Client: The target is an imelysin-like domain-containing protein: MILAALVGLLLVSNASFDPQLTAPMGLAAIQPGTQMSRHQKTAVLRPLIRSANDCVARAVAANPRFHKHEDAGEVNELIVVAMDACIDAMRAMISAHDRLFGEGSGEAFFMGPYLDVLPATVNKLVNDTTE

The starting nanobody, numbered sequentially along its chain, is: DVQLVESGGGSVQAGGSLRLSCAASGRTSSTIIMAWFRQAPGKEREFVVAIALVLDLRSYADSVKGRFTISVDNAKDTVYLQMNSLKPEDTAVYYCAARTLTPNGGPYYDYWGLGTQVTVSS

The predicted pose of the binder on its target:
């Protein structure tokens, strides 16, 4: 459980660490050797999170029921429908999280932090191109 | 609105099994996670297990892994909790909960059942 222990230590300092919404501007060198830092793990995950978010936003924007500047509750219903079109991107993100942070970590990440932030992220993506 | 009704609670000796059911109505809109929580007398409510309906993902509390299994019958809008190898510390009121997407964030469950009592005697 070496990777799980390292993830646990990073979570303890998480209060001052950049969350998944923004990538840290790190100047830290890539560590030579056998183990990745939390910063390196987050950098590998970020493009997969973005790919899943972009997939959902595209599916919401393509839905005939979508109108810009709908209230968040209506957009959230479209997000739930859109997830079926984005299963491959979401599974890729979850599997990568498991490989980087330990088996089972991807499910907890998806059900917690990812879903907590997804509605705001998608709402911004589908509405920010105007006004 | 989602309405949740639990059933299947009861008394059992340690080592025994129970199966809880949670009948959900109105679940067809933005419900994304179904979960079981429990609360023993004098303790805080604690997470037991959740299933994300998209992707069929399950997440278990460490204290129940390998003993409890969550499942869903979408045709009946019913969630089940199979509890095996029960211990006296599993004694609690078990609550079914549902989560929809919310723009305000956080791990909040929007809908809760009234609970069903599980009692495990040694």
């Amino acid at each position: 459980m070496i990777l799980a222990a390292l993830v646990g230590l990073l979570l303890v300092s998480n209060a001052s660490f950049d969350p998944q919404l923004t990538a840290p501007m790190g100047l830290a060198a890539i560590q030579p050797g056998t183990q990745m830092s939390r910063h390196q793990k987050t950098a590998v995950l970020r493009p997969l999170i973005r790919s899943a978010n972009d997939c959902v936003a595209r599916a919401v924007a393509a839905n005939p029921r979508f109108h810009k500047h709908e209230d968040a509750g209506e957009v959230n219903e479209l997000i739930v429908v859109a997830m079926d079109a984005c299963i491959d991107a979401m599974r890729a993100m979850i599997s990568a999280h498991d490989r980087l942070f330990g088996e089972g970590s991807g499910e907890a990440f998806f059900m917690g932090p990812y879903l907590d932030v997804l509605p705001a992220t998608v709402n911004k993506l589908v509405n920010d191109t105007t006004e | 609105d989602v309405q949740l009704v639990e059933s299947g609670g009861g008394s059992v000796q340690a080592g025994g099994s129970l199966r809880l059911s949670c009948a959900a109505s109105g679940r067809t809109s933005s419900t994304i996670i179904m979960a079981w929580f429990r609360q023993a007398p004098g303790k805080e409510r604690e997470f037991v297990v959740a299933i994300a309906l998209v992707l069929d993902l399950r997440s278990y509390a460490d204290s129940v892994k390998g003993r409890f299994t969550i499942s869903v019958d979408n045709a009946k809008d019913t969630v089940y909790l199979q509890m095996n190898s029960l211990k006296p510390e599993d004694t609690a009121v078990y609550y079914c909960a549902a989560r929809t997407l919310t723009p305000n964030g956080g791990p909040y469950y929007d809908y809760w059942g009234l609970g069903t009592q599980v009692t495990v005697s040694s």

Consultant: All structures and binding changes here are computed predictions, unconfirmed by measurement.

Client: The first trial is R99→I/G106→V. Binder R99 hydrogen-bonds to the backbone of target M111 and forms a salt bridge with target D116, which binder G106 only grazes. Does this cost us any binding?

Consultant: Yes, predicted binding falls sharply. Neither new residue keeps a steady contact. Isoleucine cannot replace arginine's polar interactions, the likely problem, and a new salt bridge from binder R27 to target E77 does not compensate.

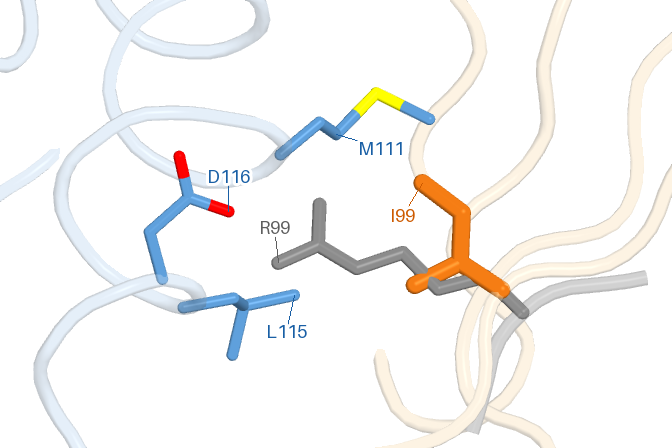
Binder R99→I, with the old side chain gray, the new one orange, and target M111, L115 and D116 blue. Dashes in these pictures mark polar contacts in a single prediction; some don't hold up in repeat predictions, and the text doesn't count them.

Client: Binder I51 brushes target M111, A52 rests on target F110 and M111, and P103 on target A72. Does I51→P/A52→V/P103→A weaken binding?

Consultant: Yes, severely, in the prediction. No reliable bound structure emerges, so contacts cannot explain it. Proline may distort the strand leading into CDR2, or valine may crowd a tight spot.

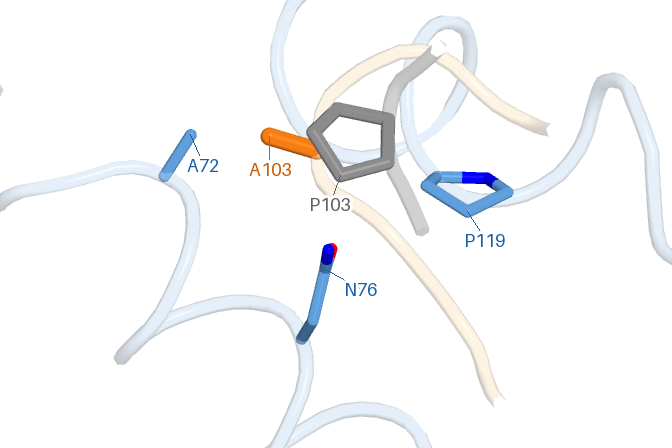
Binder P103→A with target A72, N76 and P119.

Client: How would binding shift with I33→W/S59→G? Binder I33 lies against target M111 and L115, and S59 against target M111.

Consultant: It is expected to weaken greatly, and the binder's placement becomes uncertain. Tryptophan may be too bulky here, though its effect cannot be separated from the glycine's.

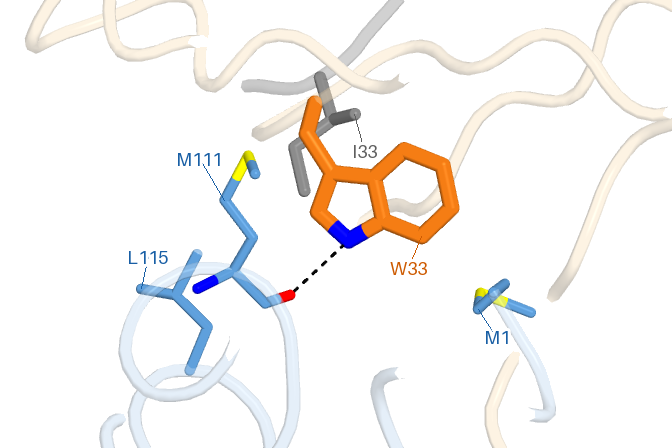
Binder I33→W with target M111 and L115.

Client: Binder S30 skims target E77 and V80, while P103 sits on target A72. If we make S30→T/P103→N, do we lose affinity?

Consultant: No, we gain predicted affinity, and this becomes the template for the next mutations. T30 packs against target N76 and E77, and N103 against target P119. Threonine's extra methyl may improve the fit against that helix, but either mutation could be responsible.

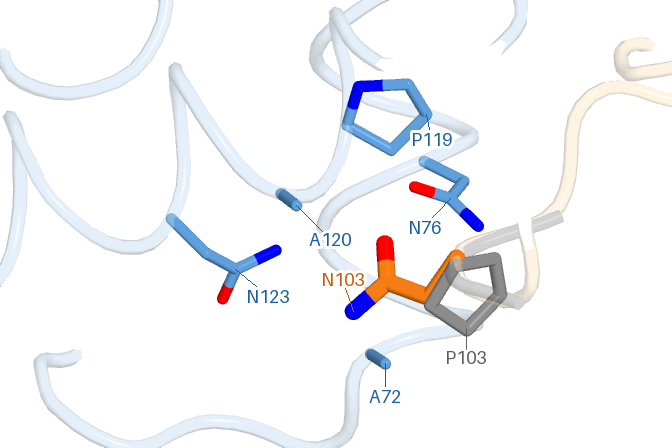
Binder P103→N with target A72, N76 and P119.

Client: Verdict on I33→L/N103→H? Binder I33 touches target M111 and L115, and N103 touches target P119.

Consultant: Neutral in the prediction, so the template stays. L33 keeps the same partners, as suits a similarly sized hydrophobic residue. H103 moves to target A72 and N123, apparently an even trade.

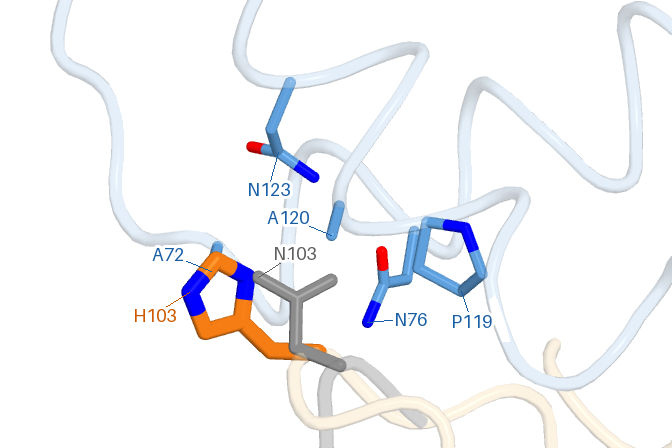
Binder N103→H with target A72, P119 and N123.

Client: Binder R58 hardly reaches target E107 and M111, while R99 holds target D116 and the M111 backbone. Is R58→S/R99→T favourable for binding?

Consultant: No, it is predicted to be unfavourable. S58 remains peripheral, and T99 has no stable partner. Binder S29 gains a hydrogen bond and packing with target E77, and binder V54 reaches target D84, but losing the arginine's interactions probably outweighs these.

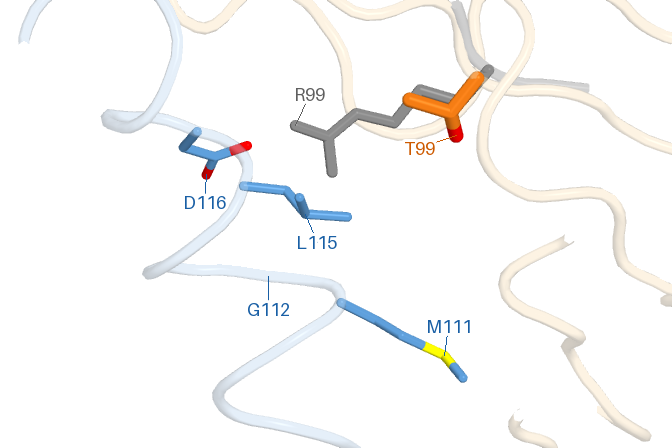
Binder R99→T with target M111 and D116.

Client: Binder T30 nestles against target N76 and E77, and G105 grazes target D116. Does T30→G/G105→P cost us anything?

Consultant: Yes, modelled binding drops. G30 makes no lasting contact, while P105 stays as marginal as the glycine it replaces. That points to the missing threonine side chain, although the pair is not separated.

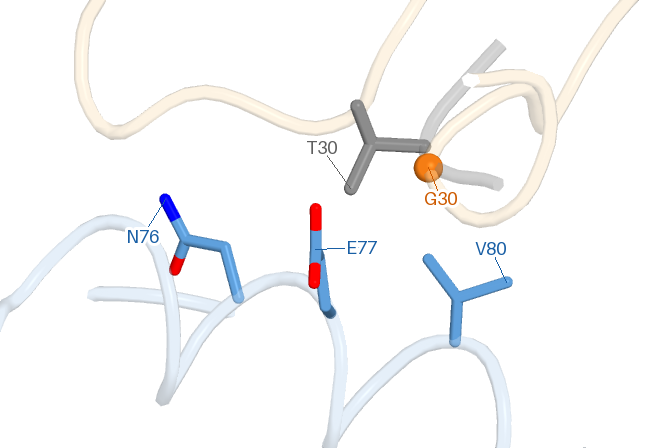
Binder T30→G with target N76, E77 and V80.

Client: Does S59→G/R99→S/N103→Q weaken binding? Binder S59 contacts target M111, R99 bonds to target M111 and D116, and N103 meets target P119.

Consultant: Yes, it is predicted to. G59 scarcely reaches target M111 and S99 loses both bonds, although Q103 spans target A72 and P119 and binder S29 hydrogen-bonds to target E77. Removing the positive charge at binder position 99 is again the likeliest cause.

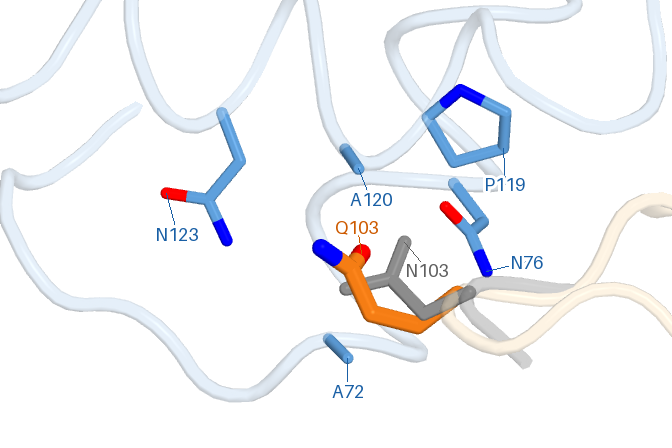
Binder N103→Q with target A72 and P119.

Client: Binder I33 leans on target M111 and L115. Binder L55 sits among target I87, M90 and F110, with a backbone hydrogen bond to target R91. How would binding shift with I33→F/L55→M?

Consultant: It would weaken a great deal, by the prediction. F33 keeps the same partners, and M55 trades target I87 for packing on R91 and I94, retaining the hydrogen bond. However, binder I32 loses target L115. The aromatic ring may displace its neighbour, which would fit the tryptophan result, but methionine could share the blame.

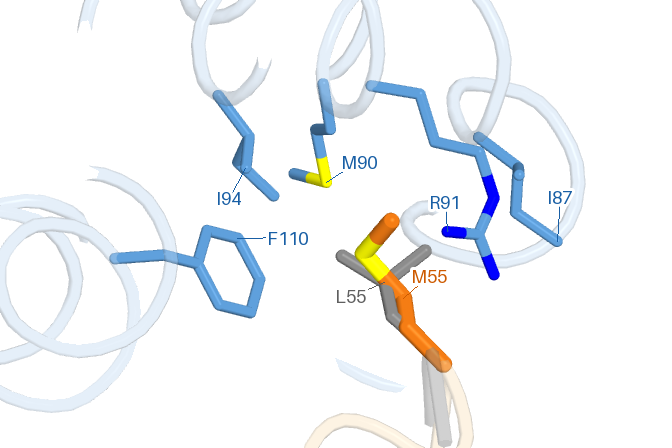
Binder L55→M with target I87, M90, R91, I94 and F110.

Client: Binder I32 covers target V80, M83 and L115, and S59 touches target M111. If we make I32→Y/S59→A, do we lose affinity?

Consultant: Yes, computed affinity falls steeply. Y32 retains only target L115, A59 nearly loses target M111, and binder T30 comes off target N76. Tyrosine may be too large and polar for this hydrophobic patch.

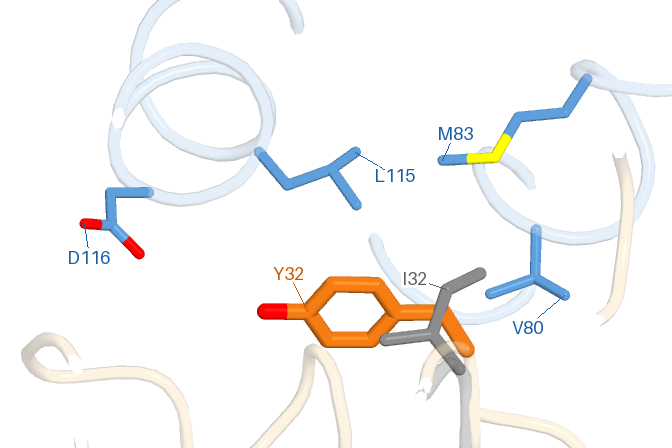
Binder I32→Y with target V80, M83 and L115.

Client: Verdict on L55→V/P107→H? Binder L55 engages target I87, M90, R91 and F110, while P107 just brushes target D116.

Consultant: Neutral for predicted binding, so neither is kept. V55 gives up target I87 but preserves the rest, including the backbone bond, which needs no particular side chain. H107 meets target G112 and binder V54 meets target D84, perhaps offsetting the loss.

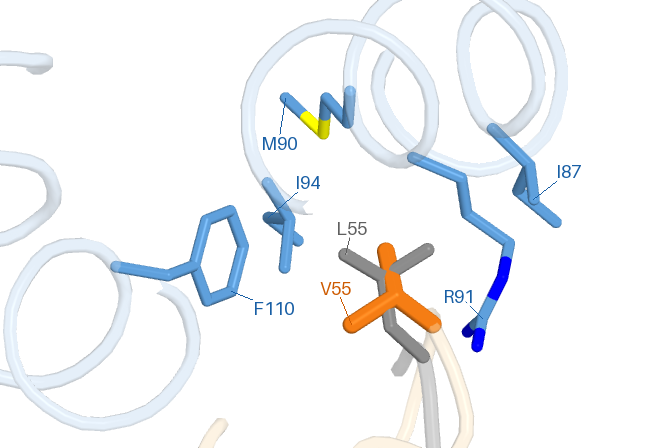
Binder L55→V with target I87, M90, R91 and F110.

Client: Binder R58 has only glancing contact with target E107 and M111, as G105 does with target D116. Is R58→P/G105→P a favourable change?

Consultant: Yes, it is predicted to be, and both prolines join the template. Their own contacts remain faint, while binder V54 gains target D84 and binder L57 loses target F110, so contacts hardly explain the gain. Proline restricts the backbone and may hold the loops in a suitable shape. If P105 helps, the earlier loss of T30 presumably masks that benefit.

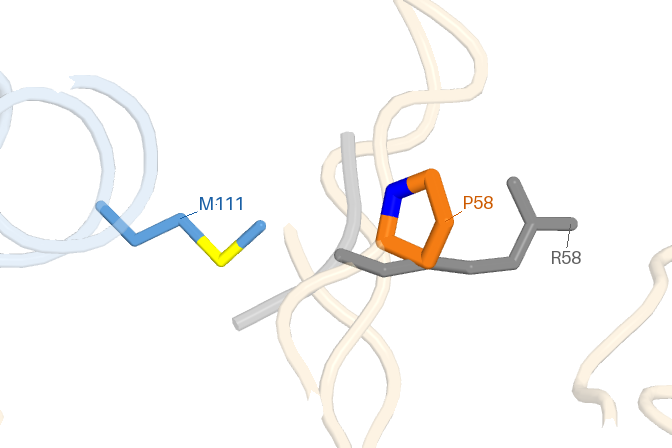
Binder R58→P with target M111.

Client: Does R99→K/G106→N cost us binding? Binder R99 still bonds to target D116 and the M111 backbone, and G106 skims that aspartate.

Consultant: No cost; predicted binding holds, and the template is unchanged. K99 keeps the salt bridge without the backbone hydrogen bond, and N106 has no steady partner. This suggests that the charge matters more than the extra bond.

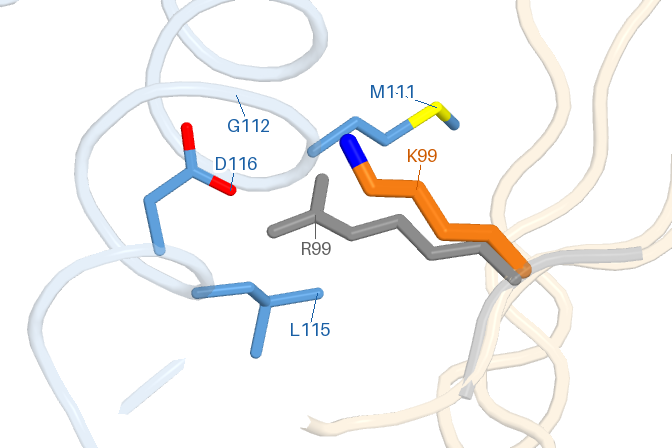
Binder R99→K with target M111 and D116.

Client: Binder I33 contacts target M111 and L115, R99 holds target M111 and D116, and Y108 has no consistent contact. Does I33→V/R99→K/Y108→L weaken binding?

Consultant: No, it strengthens modelled binding, and all three enter the template. V33 touches only target M111, K99 pairs with target D116, and L108 grazes target M111 and G112. Elsewhere, binder S29 hydrogen-bonds to target E77, binder A50 replaces S59 on target M111, and binder V54 replaces L55 on target I87. The smaller valine may let the surfaces settle together, but no single mutation can be credited.

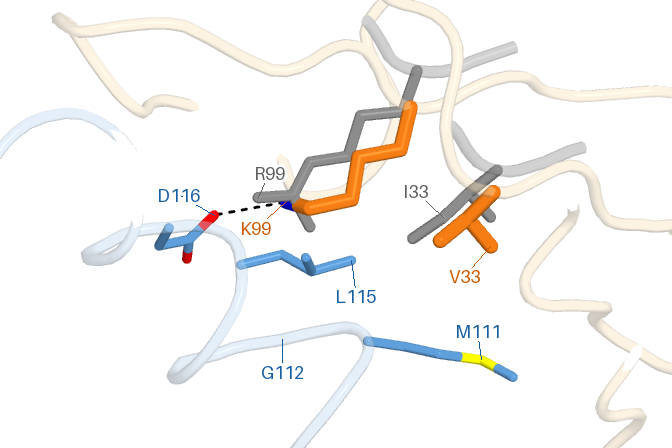
Binder R99→K and I33→V with target M111, L115 and D116.

Client: In this template, binder A50 rests on target M111 and N103 hydrogen-bonds to target N76. How would binding shift with A50→Q/N103→D?

Consultant: It is expected to weaken. Both contacts survive, so they offer no explanation. Glutamine may fit poorly beside the methionine, or aspartate's charge may be costly to shield from water.

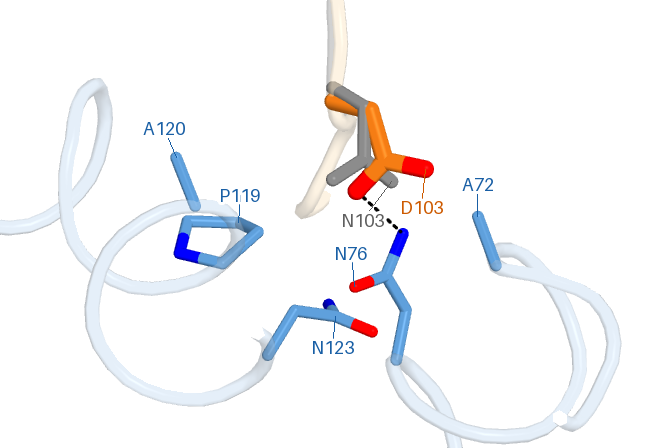
Binder N103→D with target A72, N76 and P119.

Client: Binder L57 touches target I94 and E107, K99 pairs with target D116, and L101 sits among target N76, I79, V80, L115 and P119. If we make L57→E/K99→G/L101→P, do we lose affinity?

Consultant: Yes, predicted affinity drops heavily, with no dependable bound arrangement. Plausibly the mutations bring a negative charge near target E107, remove the salt bridge and vacate a hydrophobic pocket, though their shares are unknown.

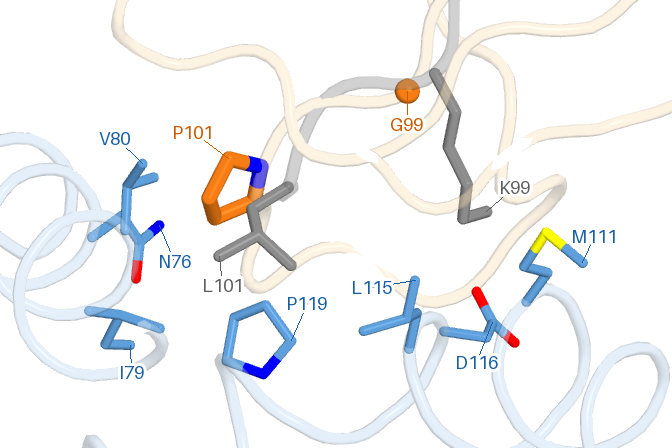
Binder L101→P and K99→G with target I79, V80, L115, D116 and P119.

Client: Verdict on V54→L/L101→R? Binder V54 lies on target M83, D84 and I87, and L101 on target N76, I79, V80, L115 and P119.

Consultant: Strongly detrimental in the prediction, with no trustworthy complex to inspect. Arginine would put a charge into a mostly nonpolar pocket, and the larger leucine might add crowding.

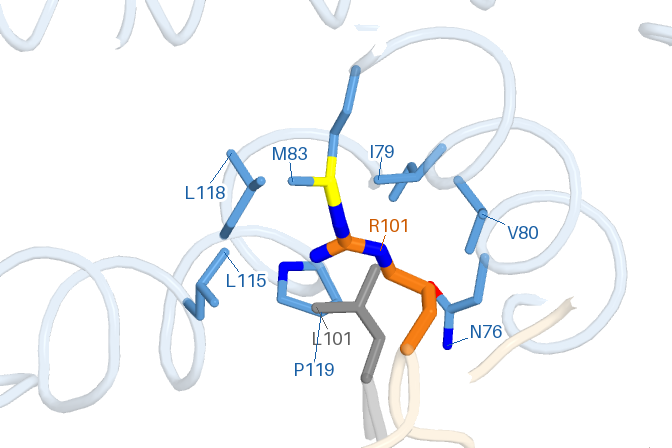
Binder L101→R with target N76, I79, V80, L115 and P119.

Client: Which design is best overall?

Consultant: The template carrying S30→T/I33→V/R58→P/R99→K/P103→N/G105→P/Y108→L. It is predicted to bind far better than the start, with a confidently modelled interface. Its sequence is: DVQLVESGGGSVQAGGSLRLSCAASGRTSTTIVMAWFRQAPGKEREFVVAIALVLDLPSYADSVKGRFTISVDNAKDTVYLQMNSLKPEDTAVYYCAAKTLTNNPGPLYDYWGLGTQVTVSS

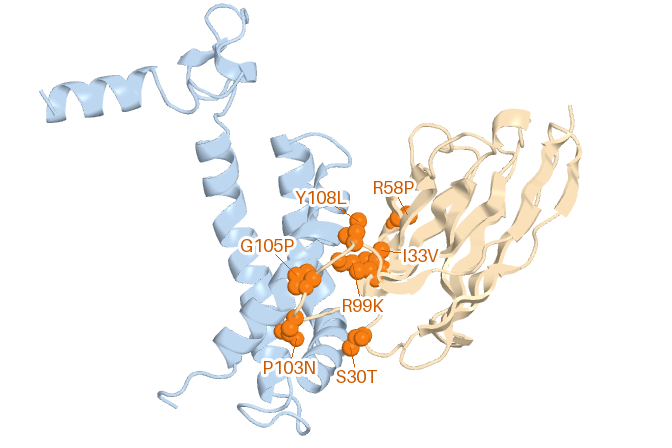
The final complex, with the target pale blue, the binder pale orange and side chains that differ from the start as orange spheres.

Client: What does this target want from a binder?

Consultant: The predictions favour compact hydrophobic side chains against its helices, supported by a few polar contacts. In CDR3, that means lysine or arginine at binder position 99 for target D116, and leucine at 101 for the pocket around target I79, V80, L115 and P119.

In CDR1, they favour aliphatic residues at binder positions 32 and 33, facing target L115 and M111. In CDR2, binder A50 and A52 fit against target M111, V54 covers target M83 and I87, and L57 reaches target I94. Leucine or valine at binder position 55 serves target M90 and F110 while keeping the backbone bond to target R91.

Small polar residues, binder S29, T30 and N103, suit the patch at target N76 and E77, and the prolines at binder positions 58 and 105 are favoured as a pair.

Because the mutations come in groups, the warnings are inferences. In the binder, the predictions argue against an uncharged residue at 99, aromatics at 32 or 33, arginine or proline at 101, and glycine at 30.